# Substitutions in a nanobody against an Ottowia YegP family protein

Target, a YegP family protein from Ottowia: MSPAFKIYQDPQGSWHWQLQAGDGQVMATCGQGFTSRDACMEGVAFVRTVAPLAETQDDEFPTANEGQAGVFIDRSLP

Starting nanobody (VHH): QVQLQESGGGLVQAGGSLRLSCAASGSTSNILLMGWYRQAPGKQREFVAISGSTRTDYAGSVKGRFTISRDNAKNTVYLQMNSLEPEDTAVYYCNVQTTYGEYWGQGTQVTVSA

Backbone model:
Amino acid sequence: MSPAFKIYQDPQGSWHWQLQAGDGQVMATCGQGFTSRDACMEGVAFVRTVAPLAETQDDEFPTANEGQAGVFIDRSLP
Amino acid sequence: QVQLQESGGGLVQAGGSLRLSCAASGSTSNILLMGWYRQAPGKQREFVAISGSTRTDYAGSVKGRFTISRDNAKNTVYLQMNSLEPEDTAVYYCNVQTTYGEYWGQGTQVTVSA
């Protein structure tokens, strides 16, 4: 199956999304629920738009141009 | 189902300002996000800014200089572009995401001369 965002309403009436991989594993969830289905749908659209642009920020490996002693940059992840 | 009309492009000197507008018409009740992308000659189209009901985000290269805003009563999104640089020269495209699909404007040319 293709990866998909799944929208659902919890028992308290809040709306949530999950990103499921092609094998059904949950890869990501919203951090908190939404007051409406449309707000949840907007949240999915927003994540879809900004996720390709997001940088990975690792507190143990700040960018080298910050000049912090004792840190290093690892660019070779598979 | 959604028609987009951009306006506000043109020629401006570096350091100047422009305000782009994009009005959506048709089946507008399901609009989730409105935004702007741009494409310079010979380059890939790139994200500029996006606006939801409460959130906005910007490309790093325009943050602090560009401001996106919406008038939901008019289904219109704006891009205020300040401190323009020659590198901002591009065709700017309006983008609208709905519950049913994504729509693009035909683009408006922005040219920033040195």
């Amino acid at each position: 199956m293709s990866p998909a965002f799944k929208i659902y309403q919890d028992p308290q009436g809040s709306w949530h999304w999950q990103l499921q991989a092609g094998d059904g594993q949950v890869m990501a969830t919203c951090g908190q629920g939404f007051t409406s289905r449309d707000a949840c749908m907007e949240g999915v659209a927003f994540v879809r738009t900004v996720a390709p642009l997001a940088e990975t920020q690792d507190d143990e490996f700040p960018t080298a141009n910050e000049g912090q002693a004792g840190v290093f940059i690892d660019r070779s992840l598979p | 189902q959604v028609q987009l009309q951009e306006s506000g492009g043109g020629l401006v000197q570096a350091g100047g300002s422009l305000r782009l507008s994009c009005a959506a018409s048709g089946s507008t009740s399901n609009i989730l996000l409105m935004g702007w992308y741009r494409q310079a000659p010979g380059k890939q189209r790139e994200f500029v800014a996006i606006s939801g009901s409460t959130r906005t985000d910007y490309a790093g290269s325009v943050k602090g200089r560009f401001t996106i805003s919406r008038d939901n009563a008019k289904n219109t999104v704006y891009l205020q572009m300040n401190s323009l640089e020659p590198e901002d020269t591009a065709v700017y495209y309006c983008n609208v995401q709905t519950t049913y699909g994504e729509y693009w404007g035909q683009g408006t040319q922005v040219t920033v001369s040195a």

Residues are numbered sequentially along each chain, not by an antibody scheme. The starting binder sits on a helical face of the target, where Met41, Ala45, Phe46, Thr49, Val50 and Leu53 form a largely nonpolar surface beside the acidic Glu42. All structures and binding effects are computed predictions, and experiments might show otherwise.

## L33N

Binder Leu33, in CDR1, rests against target Glu42, Ala45 and Phe46. In predicted binding, L33N parallels the starting design, which is retained. Asn33 keeps the Phe46 contact and hydrogen-bonds to the Glu42 backbone, perhaps offsetting lost nonpolar contact.

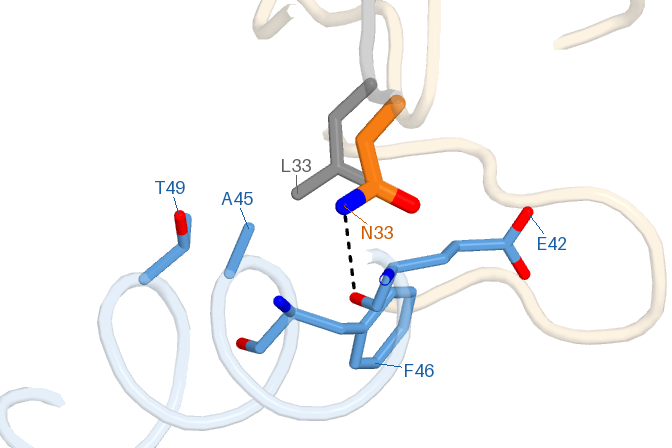
L33N, with the old side chain in gray, the new one in orange, and target Glu42, Ala45, Phe46 and Thr49 in blue. Each close-up shows one of several predicted models, with close polar atoms joined by dashes; some don't hold up in repeat predictions, and the text doesn't count them.

## T56V

Binder Thr56, in CDR2, only grazes target Phe46. Computed binding is essentially unchanged by T56V, which is not kept. The similarly sized valine remains just as peripheral.

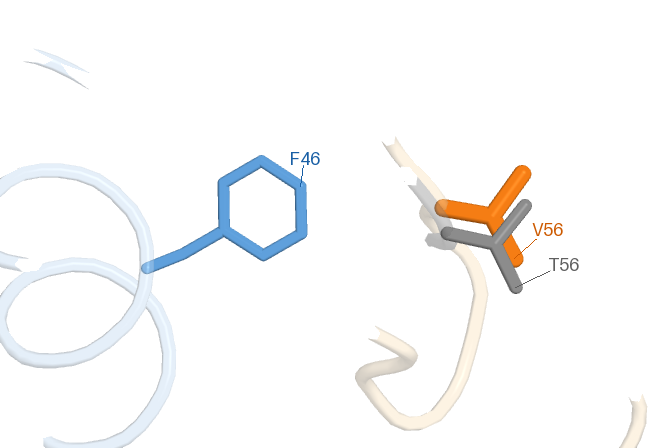
T56V beside target Phe46.

## R55L, Q97Y and T99F

Binder Arg55 and Thr99 contact target Phe46 and Met41, respectively, while binder Gln97 hydrogen-bonds to target Thr49. With these substitutions, the target is predicted to be engaged far worse than by the starting design. The variant cannot be placed reliably, so contacts offer no explanation.

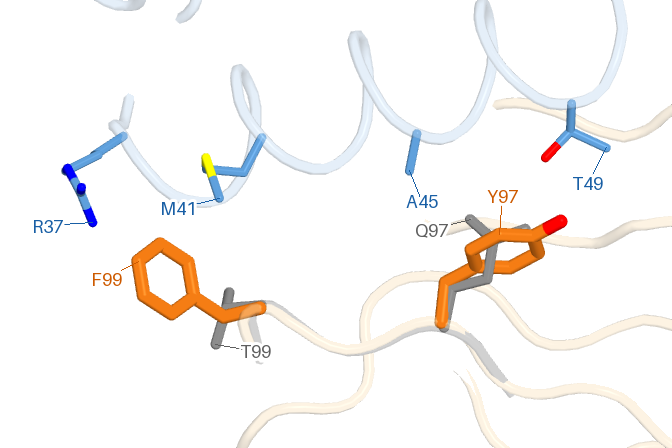
Q97Y and T99F overlaid on the earlier pose, with target Arg37, Met41, Ala45 and Thr49.

## G52N

Binder Gly52, in CDR2, lightly brushes target Glu42. Under G52N, interaction is expected to be disfavoured relative to the start. No dependable pose emerges; the loop may need glycine's small size or backbone freedom.

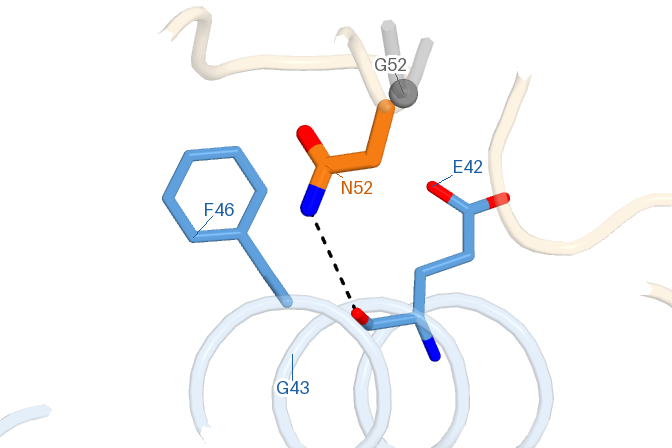
G52N with target Glu42, Gly43 and Phe46.

## L33K

Lysine replaces binder Leu33, which lies against target Glu42, Ala45 and Phe46. The variant is predicted to bind far worse than the start. Its placement is uncertain, but burying a charge here may cost more than the nearby glutamate repays.

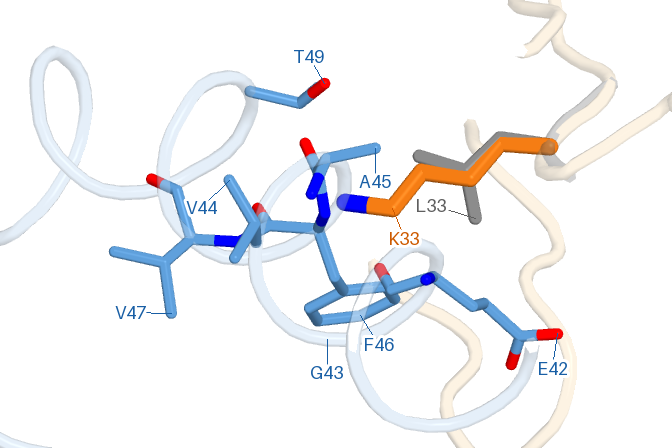
L33K overlaid on the earlier pose, with target Glu42 through Val47 and Thr49.

## L32N, R55W and T99S

Binder Leu32 contacts target Met41 and Glu42, while binder Arg55 and Thr99 meet target Phe46 and Met41, respectively. In modelled binding, this design falls far short of the start. It has no reliable pose; reduced nonpolar cover over Met41 and tryptophan's bulk are both possible causes.

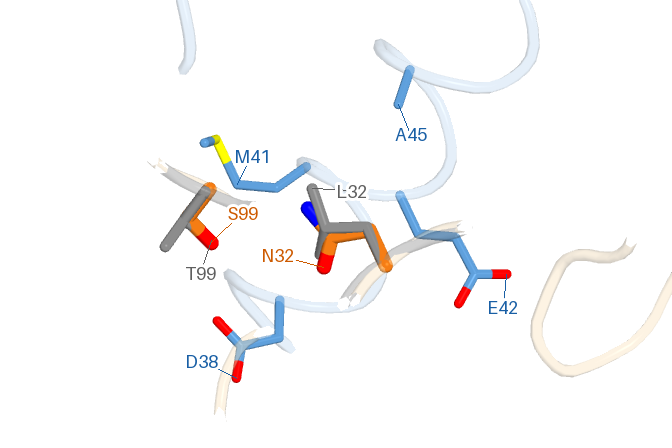
L32N and T99S overlaid on the earlier pose, with target Asp38, Met41, Glu42 and Ala45.

## D57A

Binder Asp57, in CDR2, sits against target Val50. The predicted change in binding for D57A is a large increase, making this the best design so far.

The pose shifts, and Ala57 nestles against target Phe46 and Ile73. Binder Phe47 and Arg55 reach Val71 and Ile73, respectively, on a target strand, and binder Thr54 forms a backbone hydrogen bond with target Ser76. Removing a carboxylate from nonpolar surroundings probably lets CDR2 settle along this strand.

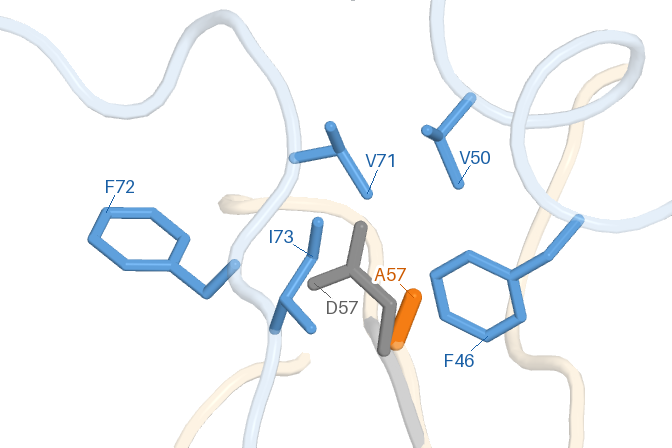
D57A, with the old binder overlaid on the new pose, beside target Phe46, Val50, Val71, Phe72 and Ile73.

## L32F, I50M and R55E

Binder Leu32 touches target Met41 and Glu42. Binder Ile50 and Arg55 share target Phe46, the former also meeting Thr49 and the latter Ile73 and Arg75. With these substitutions, modelled engagement is worse than with D57A alone.

Phe32 keeps both partners, but Met50 loses Phe46 and Glu55 loses Arg75. Binder Ala57 and Thr99 also part from target Ile73 and Met41. Looser packing may explain the decline, though no single substitution can be blamed.

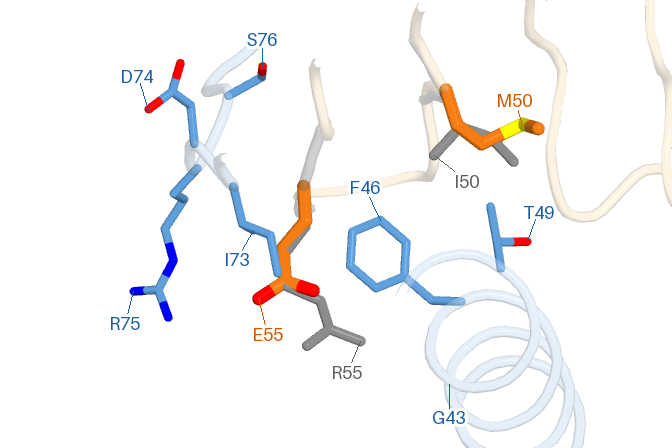
R55E and I50M with target Gly43, Phe46, Thr49 and Ile73 through Ser76.

## L33V

In the D57A design, binder Leu33 still spans target Glu42, Ala45 and Phe46. Under L33V, interaction is predicted to be disfavoured. Val33 retains only Ala45, suggesting that this shorter, β-branched side chain lacks the necessary reach.

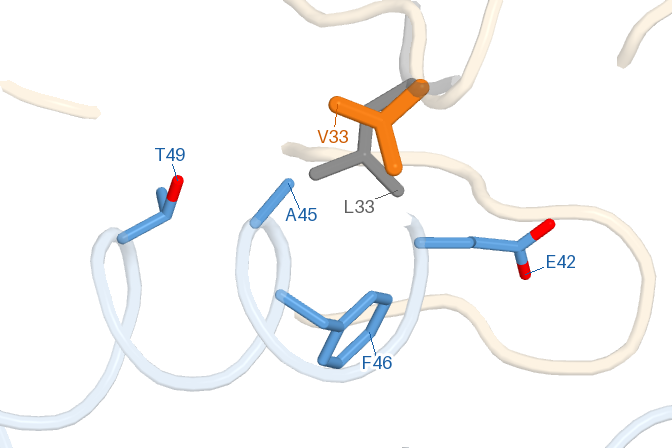
L33V with target Glu42, Ala45, Phe46 and Thr49.

## A59S

Binder Ala59 skims target Gly70 and Val71. The A59S variant is expected to bind about as well as the D57A design, which is retained. Ser59 adds only a faint contact with target Phe72, consistent with a tolerant rim position.

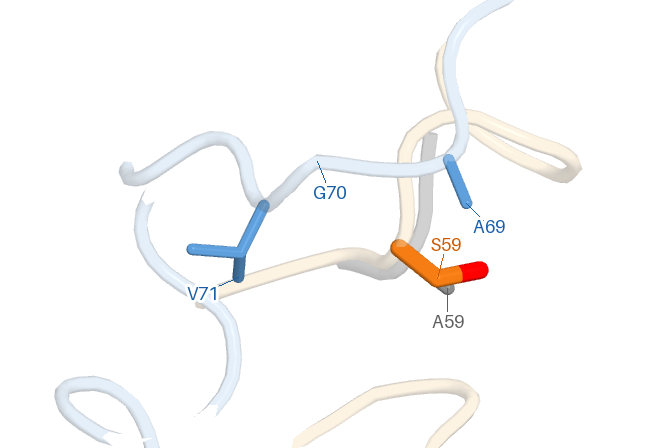
A59S with target Ala69, Gly70 and Val71.

## T54Y, A57E and Y58L

Binder Thr54 and Tyr58 pair backbone to backbone with target Ser76 and Phe72, while binder Ala57 contacts target Phe46 and Ile73. In predicted binding, this variant underperforms the best design so far.

The pose shifts: Glu57 lies on target Val50, Tyr54 grazes target Glu42, and Leu58 has no lasting partner. Binder Thr56 also loses its backbone bond to target Asp74. The resemblance to Asp57 suggests that an acid here displaces the strand, although the other substitutions may contribute.

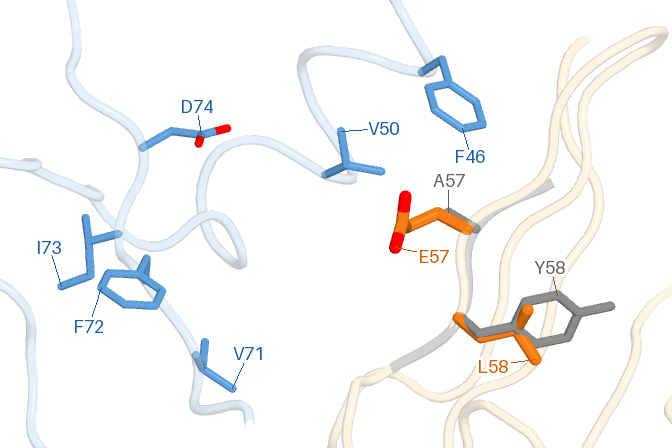
A57E and Y58L with target Phe46, Val50 and Val71 through Asp74.

## G52P

Binder Gly52 makes only marginal contact with target Glu42. The computed effect of G52P is a large decrease in binding from the D57A design. No trustworthy pose results. Like asparagine, proline adds bulk and restricts the backbone, which this loop may not accommodate.

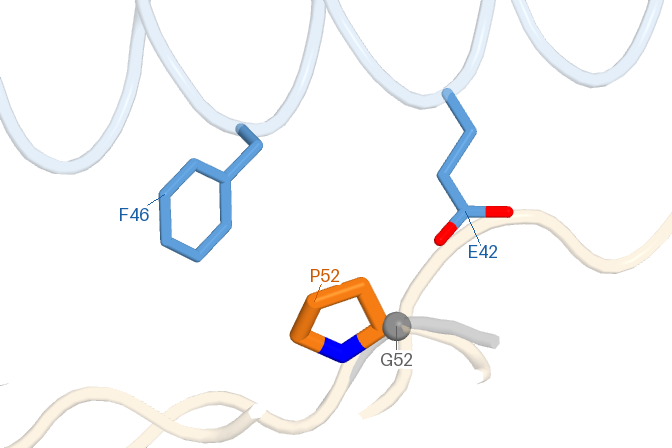
G52P with target Glu42 and Phe46.

## L33N on the D57A background

Binder Leu33, against target Glu42, Ala45 and Phe46, again becomes asparagine. The target is predicted to be engaged about as well as by the best design so far, which stays unchanged. Asn33 again touches Phe46 and bonds to the Glu42 backbone, apparently an even trade.

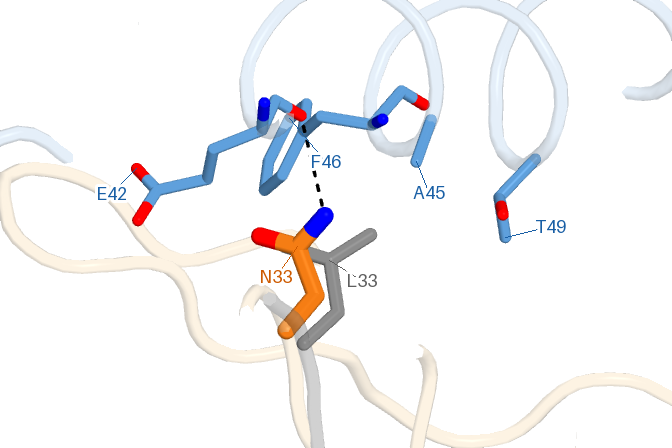
L33N with target Glu42, Ala45, Phe46 and Thr49.

## L33N, T56V and Y100E

Binder Leu33 contacts target Glu42, Ala45 and Phe46, binder Thr56 shares a backbone bond with target Asp74, and Tyr100 in CDR3 has no persistent target contact. Under these substitutions, interaction is predicted to be favoured over D57A alone, and all three are carried forward.

Asn33 behaves as before, and Glu100 finds no steady partner. Val56 keeps the backbone bond and now presses against target Asp74 and Ser76. Binder Leu32 gains target Asp38, and the backbone of binder Gly52 bonds to target Ser76. Valine favours extended backbones and may help now that position 56 adjoins the strand, but its effect is not isolated.

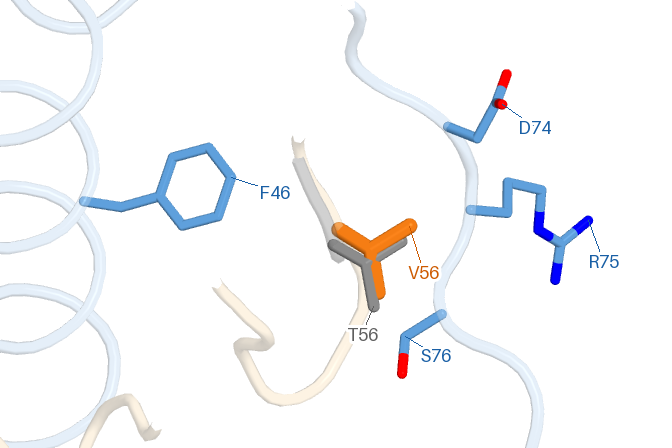
T56V with target Phe46, Asp74, Arg75 and Ser76.

## N33P

Binder Asn33 bonds to the backbone of target Glu42 and touches Phe46. The N33P variant is predicted to bind far worse than the best design so far. Pro33 reaches only target Ala45, and binder Leu32 loses target Asp38. Like valine, proline misses Glu42 and Phe46, and its ring may also distort CDR1.

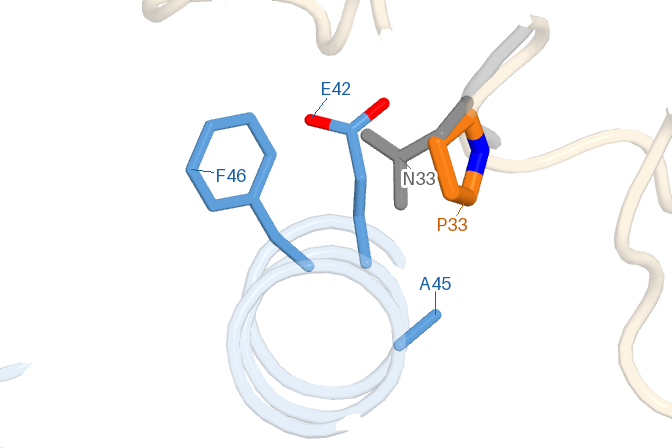
N33P with target Glu42, Ala45 and Phe46.

## N33L, V56F and A57F

Binder Asn33 meets target Glu42 and Phe46, Val56 lies along target Asp74 and Ser76, and Ala57 contacts target Phe46 and Ile73. In computed binding, this variant underperforms the best design so far.

The pose shifts, leaving Leu33 on target Ala45 and Phe46, Phe56 just brushing Phe46, and Phe57 on target Val50 and Leu53. Binder Leu32, Phe47 and Ile50 lose target Asp38, Val71 and Phe46, respectively. Since leucine and asparagine were interchangeable at position 33, crowding by one or both rings is the likelier cause.

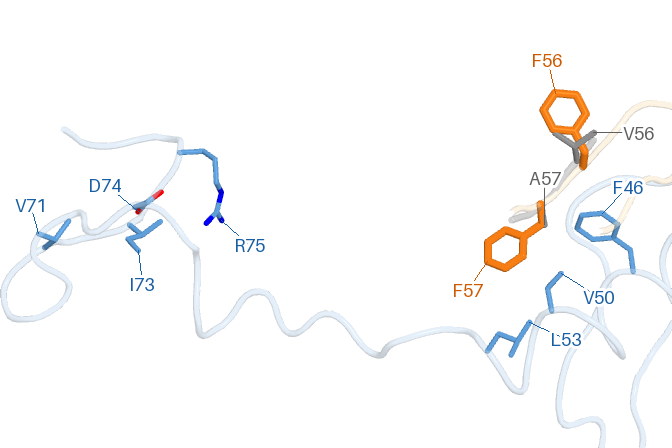
A57F and V56F with target Phe46, Val50, Leu53, Val71 and Ile73 through Arg75.

## I50A, S53G and Y58H

Binder Ile50 covers target Phe46 and Thr49, Ser53 hydrogen-bonds to target Glu42 through backbone and side chain, and Tyr58 pairs with the backbone of target Phe72. The predicted change is a large decrease in binding from the best design so far.

His58 preserves the pairing, but Ala50 scarcely reaches its partners and Gly53 bonds to target Ser76 instead. Binder Asn33 slips from target Glu42 and Phe46 to Ala45. A weakened hold on the helix is the likely reason, though the substitutions' effects cannot be separated.

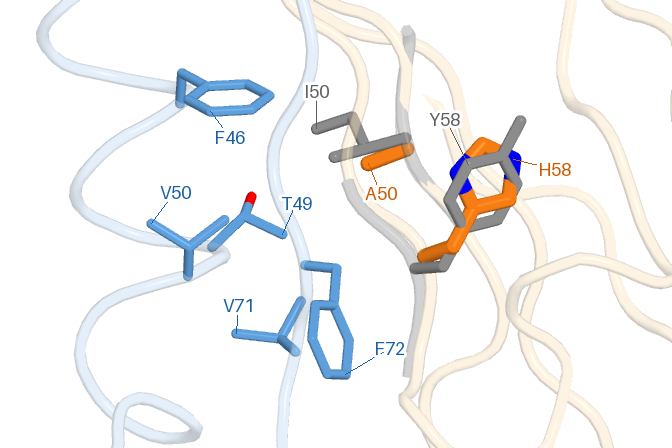
Y58H and I50A with target Phe46, Thr49, Val50, Val71 and Phe72.

## The final design and what the predictions favour

The best design overall carries L33N, T56V, D57A and Y100E. It is predicted to bind far better than the start, with moderate confidence in the modelled interface.

Final sequence: QVQLQESGGGLVQAGGSLRLSCAASGSTSNILNMGWYRQAPGKQREFVAISGSTRVAYAGSVKGRFTISRDNAKNTVYLQMNSLEPEDTAVYYCNVQTTEGEYWGQGTQVTVSA

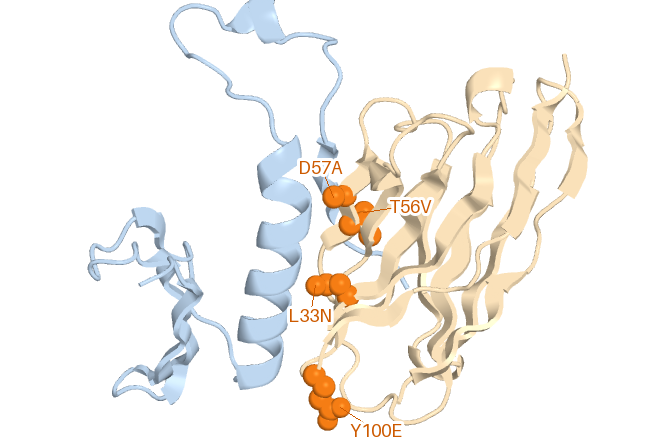
The final complex, with the target in pale blue, the binder in pale orange and side chains that differ from the start as orange spheres.

The predictions favour a binder that holds the target's helix and strand together. The clearest preference is for a small, uncharged alanine at binder position 57, against target Phe46 and Ile73. With it, the backbones of binder Thr54, Val56, Tyr58 and Gly60 pair with target Ser76, Asp74, Phe72 and Gly70, respectively.

On the helix, the favoured designs keep nonpolar binder Leu32, Phe47 and Ile50, with binder Arg55 and Thr99 covering target Phe46 and Met41. Binder Ser53 and Gln97 supply hydrogen bonds to target Glu42 and Thr49. None of these binder residues is tested alone. Binder position 33 suits leucine or asparagine, both able to reach target Glu42 and Phe46, and position 52 suits glycine.

The predictions disfavour lysine, valine or proline at binder position 33 and asparagine or proline at 52. Acidic or bulky residues at 57 also look best avoided, although the evidence on bulk comes only from combined substitutions.